Scientist: How does a binder grip a surface where greasy side chains lie among polar and charged ones? That is the problem at this site on aminopeptidase N from Camponotus floridanus.

The target sequence is: MQSVLDVSIQSIYNLEDKIINWTQLNHYPVINIKRTYNTNWLNVSIENSTNMWIFVNITTQSHSNLNKTLPKVWLLPHKPYQLQTIDFIDKNDWVLANIQSGCYRVNYDAENWSRLSKYLNFNAFDNIHVLDRAKIIDDTFHFLMTGRLNSTVFLDISHYLCRDADYIAWYPMFKNLEYMSNFFVFPESALIKV

The starting nanobody is: QVQLVESGGGLVQAGGSLRLSCAASGSIADMAIVGWYRQAPGKQREVVATSNEQGFPYYADSVKGRFTISRDNDKNTVDLQMNNLKPEDTADYYCRAVRQLSEDDVYDYWGQGTQVTVSS

Colleague: It has to cover the former while supplying partners for the latter. Numbering each chain sequentially, the target's strands present W41, W74 and L83 among polar N43, S45 and Q84, and a loop adds D87 and F88. All structures and outcomes here are computed, not measured, with binding changes reflecting how a structure prediction model scores each variant's interface.

Scientist: Each trial is compared with the parent sequence, the best design so far. What does the replacement V106I in the binder's CDR3 do?

Colleague: It is predicted to strengthen binding. Valine rests against target W41, while isoleucine reaches L83 too, and binder E103 gains contact with target S45. The extra carbon probably fills this hydrophobic patch better. V106I enters the parent sequence.

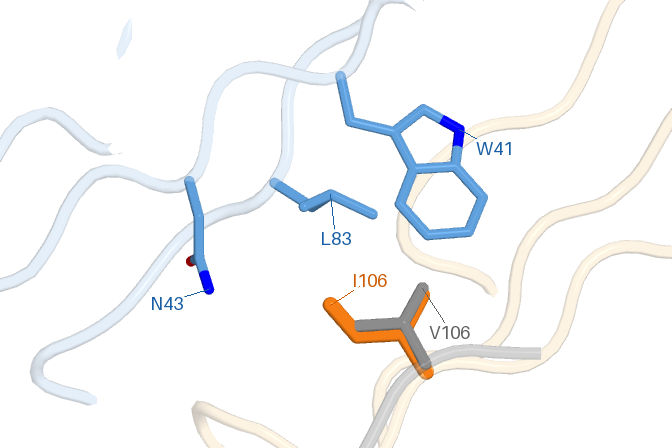
V106I with target W41, N43 and L83, showing the old side chain in gray, the new in orange and target residues in blue. Each close-up shows one of several predicted models, with close polar atoms joined by dashes; the description keeps to bonds found in a majority of the models.

Scientist: What about Q54F in CDR2?

Colleague: Predicted binding is about the same, so Q54 stays. Both side chains touch target W74, but phenylalanine trades a hydrogen bond to Q82 for contact with L76. Some contacts elsewhere disappear, including binder N52's hydrogen bond to target Q84, so gains and losses may cancel.

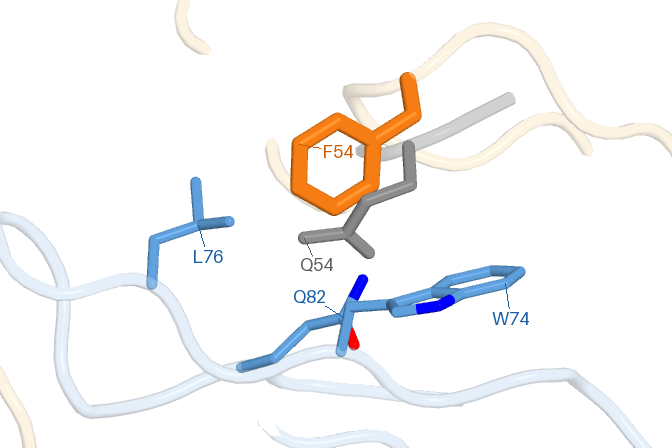
Q54F with target W74, L76 and Q82.

Scientist: And A32I in CDR1 with D108E in CDR3?

Colleague: Predicted affinity falls sharply, and neither is kept. In the parent sequence, A32 lies against target L83 and D108 against target W41. The variant cannot be placed reliably, so its contacts are unknown. Either larger side chain might crowd the interface.

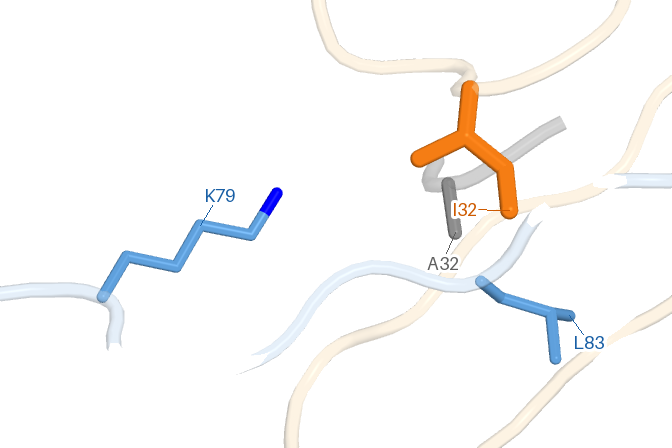
A32I with target K79 and L83.

Scientist: How does the trial of E53Q and Q54V in CDR2, plus Q100L and E103L in CDR3, fare?

Colleague: It is far inferior by the score and is dropped. The replacements remove the groups behind E53's salt bridge to target K79 and the side-chain hydrogen bonds from Q54, Q100 and E103 to the target's strands. That loss is a plausible cause, though there is no dependable bound structure to inspect.

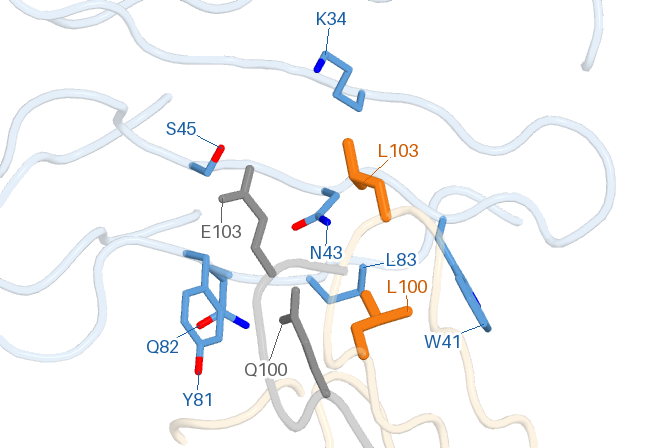
E103L and Q100L laid onto the earlier design's pose, with target N43, S45, Y81 and L83.

Scientist: What does Q100M do alone?

Colleague: It is predicted to bind far worse, so glutamine stays. Binder Q100 leans on target Y81 and hydrogen bonds to N43 and the backbone of L83. Methionine has similar reach but no amide, and the variant's placement is uncertain. I infer that those bonds help anchor CDR3.

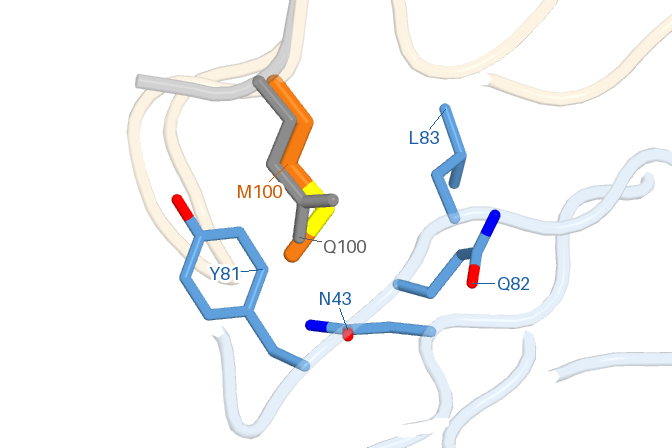
Q100M with target N43, Y81, Q82 and L83.

Scientist: Suppose A32L in CDR1 comes with F56Y in CDR2?

Colleague: The predicted effect is strongly negative, and both are discarded. Binder A32 normally meets target L83, and F56 meets target K72 and W74, but no trustworthy arrangement emerges for the variant. Both trials enlarging A32 fare badly, suggesting limited room, although neither isolates it.

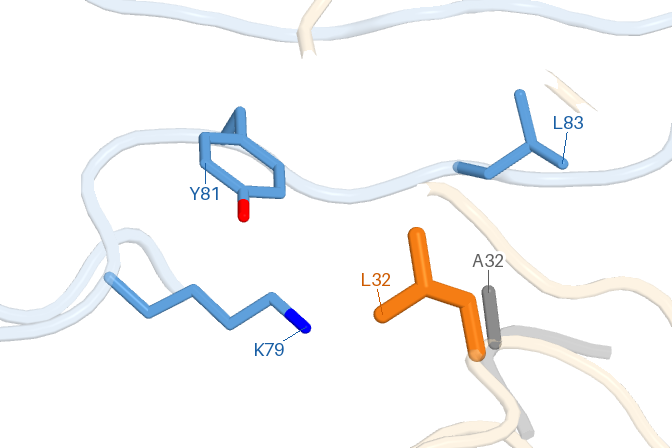
A32L with target K79, Y81 and L83.

Scientist: What happens with I33L in CDR1?

Colleague: It is predicted to weaken binding greatly, so I33 remains. Isoleucine spans target L83, Q84 and T85, whereas leucine retains only T85. Binder T50 also loses target T85, and N52 loses its hydrogen bonds to the target. With size unchanged, the position of the branch appears to matter.

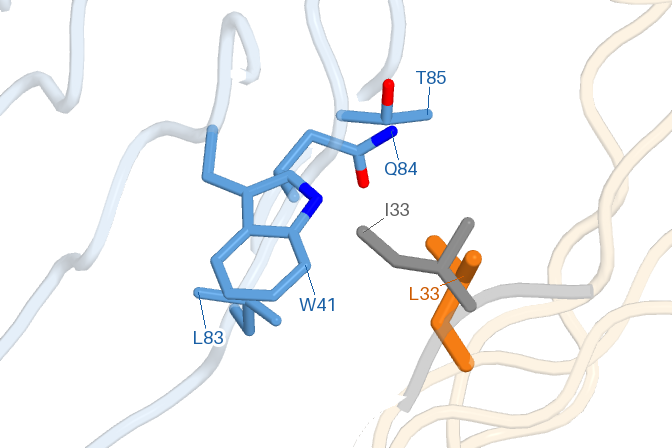
I33L with target W41, L83, Q84 and T85.

Scientist: And F56K in CDR2?

Colleague: Predicted affinity falls, and phenylalanine is retained. Its ring lies against target K72 and W74, while lysine finds no lasting partner, and binder N52 again loses its hydrogen bonds. A positive charge near target K72 may be unwelcome, on top of losing the ring.

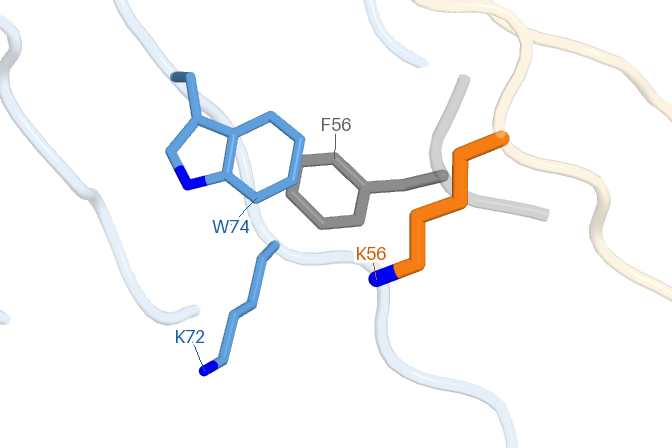
F56K with target K72 and W74.

Scientist: How about Y58Q in CDR2 with S102G in CDR3?

Colleague: The pair is superior by the score, and both join the parent sequence. Glutamine keeps tyrosine's contacts with target P71 and F88, and glycine, like serine, only grazes target Y81. Elsewhere, binder T50, F56 and E103 gain contacts with target F88, P71 and Y81 respectively, while contacts with target K72 are lost. The loops may settle differently, but neither replacement can take sole credit.

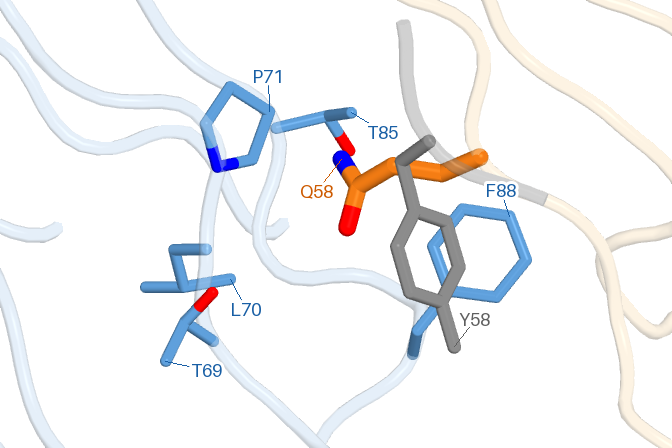
Y58Q with target T69, P71, T85 and F88.

Scientist: What comes of Y59V in CDR2 with I106W in CDR3?

Colleague: That variant is predicted to bind worse and is set aside. Binder position 59 skims target F88 either way, and tryptophan touches target W41 and L83 as isoleucine does. However, binder A32 loses target L83 and F56 loses target P71. The bulky ring might shift the binder, though Y59V could contribute.

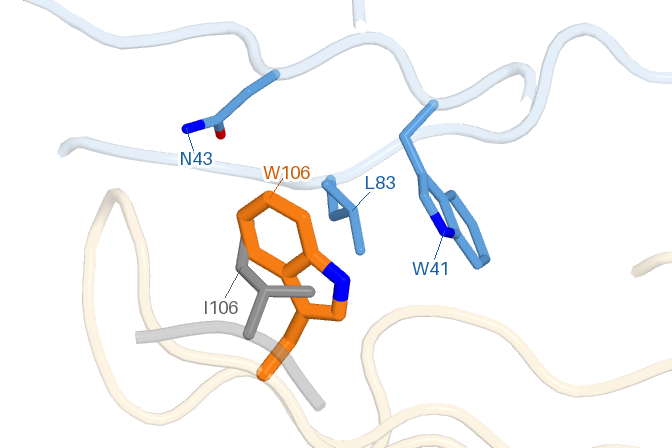
I106W with target W41, N43 and L83.

Scientist: And T50Q in CDR2 with the reversal I106V?

Colleague: The predicted effect is negative, so the parent sequence stands. Glutamine keeps threonine's contacts with target T85 and F88 and adds a hydrogen bond to the T85 backbone. Valine here touches both target W41 and L83. These contacts do not explain the decline, although the earlier direct comparison favors isoleucine.

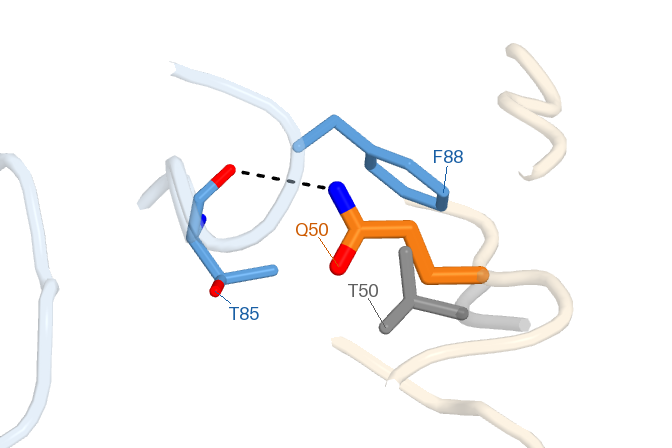
T50Q with target T85 and F88.

Scientist: What about F56Y in CDR2 with R96K, E103T and D104E in CDR3?

Colleague: Together they are predicted to weaken binding, and none is kept. Lysine loses arginine's salt bridge to target D87 and hydrogen bond to the T39 backbone. Threonine preserves the backbone hydrogen bond to target N43 but gives up S45 and Y81. Binder position 56 still meets target P71, while 104 loses only a marginal contact. The missing polar links seem the likeliest cause.

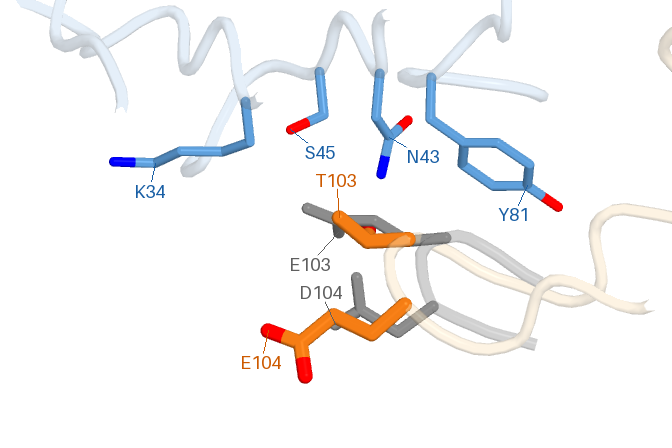
E103T and D104E with target K34, N43, S45 and Y81.

Scientist: How does a CDR2 trial of N52D, E53Y, Q54F and Y59A turn out?

Colleague: Predicted affinity rises, and all four enter the parent sequence. Aspartate keeps the hydrogen bond to target Q84, tyrosine lies along target K79 in place of a salt bridge, and alanine still just brushes target F88. Phenylalanine exchanges a hydrogen bond to target Q82 for contact across W74, L76 and Q82. In CDR3, E103 gains a salt bridge to target K34, and the L101 backbone bonds to target Y81. Since Q54F alone makes little difference in an earlier parent sequence, the gain presumably involves its companions or its new context.

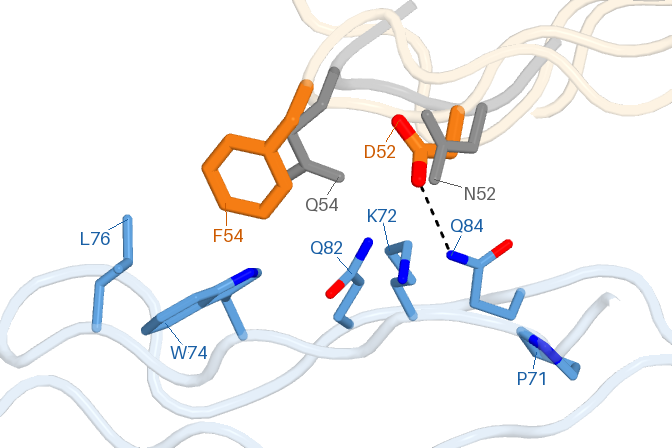
Q54F and N52D with target W74, L76, Q82 and Q84.

Scientist: What do T50Y and A59Q do in that same loop?

Colleague: The pair is inferior by the score and is not adopted. Tyrosine keeps target T85 and adds a hydrogen bond to Q84, but loses threonine's contact with F88. Glutamine loses alanine's faint touch on that same ring. Poorer coverage of target F88 may outweigh the new bond.

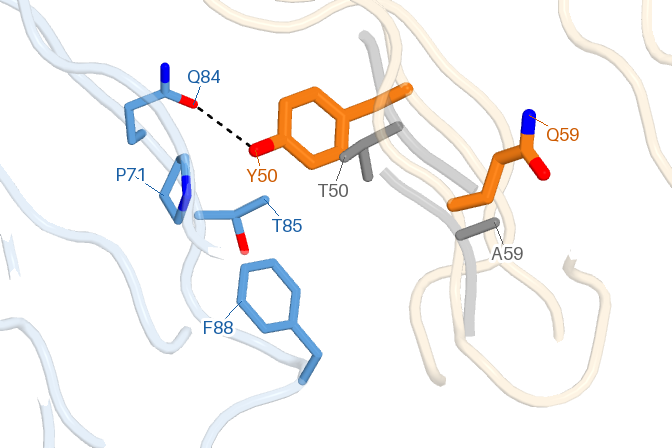
T50Y and A59Q with target Q84, T85 and F88.

Scientist: And T50S and A59Q in CDR2, with R96G and G102A in CDR3?

Colleague: This combination is predicted to bind worse, leaving the parent sequence unchanged. Serine scarcely reaches target T85 and F88, which threonine covers. R96G removes the salt bridge to target D87, and binder Y37 lets go of D87 too. Positions 59 and 102 remain peripheral, so I suspect the loosened hold around target D87 and F88.

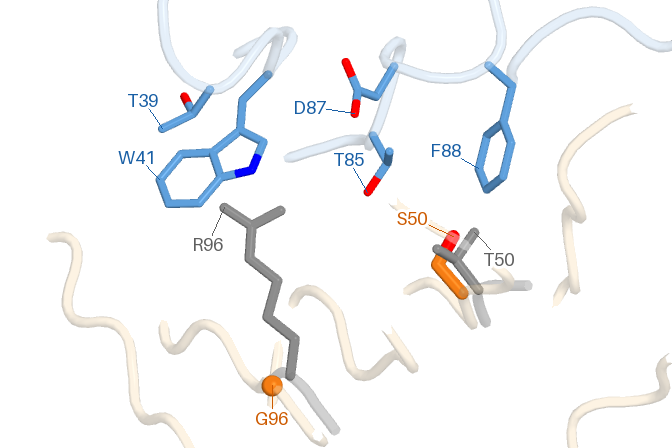
T50S and R96G with target T39, W41, T85, D87 and F88.

Scientist: Which design is best overall?

Colleague: The one carrying N52D, E53Y, Q54F, Y58Q, Y59A, S102G and V106I. It is predicted to bind far better than the start, with a confidently modelled interface.

Its sequence is: QVQLVESGGGLVQAGGSLRLSCAASGSIADMAIVGWYRQAPGKQREVVATSDYFGFPQAADSVKGRFTISRDNDKNTVDLQMNNLKPEDTADYYCRAVRQLGEDDIYDYWGQGTQVTVSS

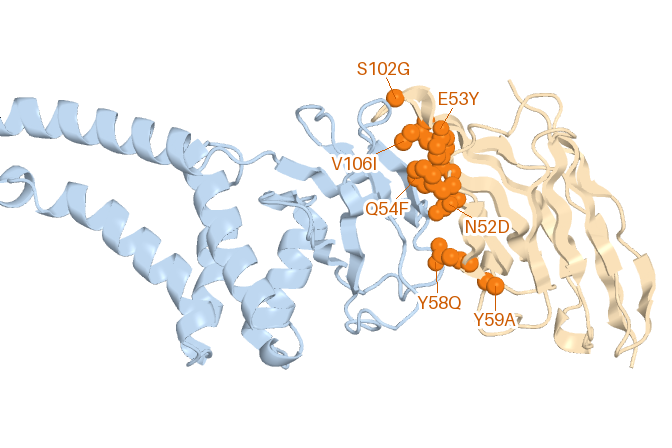
The whole final complex, with the target pale blue, the binder pale orange and side chains that differ from the start as orange spheres.

Scientist: So what does this target want from a binder?

Colleague: The predictions favor closely fitted hydrophobic side chains beside specific polar anchors. Single replacements give the clearest evidence: isoleucine at binder 33 across target L83 to T85, isoleucine at 106 against target W41 and L83, and glutamine at 100 bonding to target N43 and the L83 backbone. They argue against leucine at 33, methionine at 100 and lysine in place of F56.

Less certainly, the combined trials favor arginine at binder 96 for target D87, glutamate at 103 for target K34 and S45, and threonine at 50 for target T85 and F88. Aromatic rings are accommodated at binder 53 and 54. These predictions also suggest avoiding extra bulk at 32, tryptophan at 106 and replacements that strip CDR3 of its polar anchors.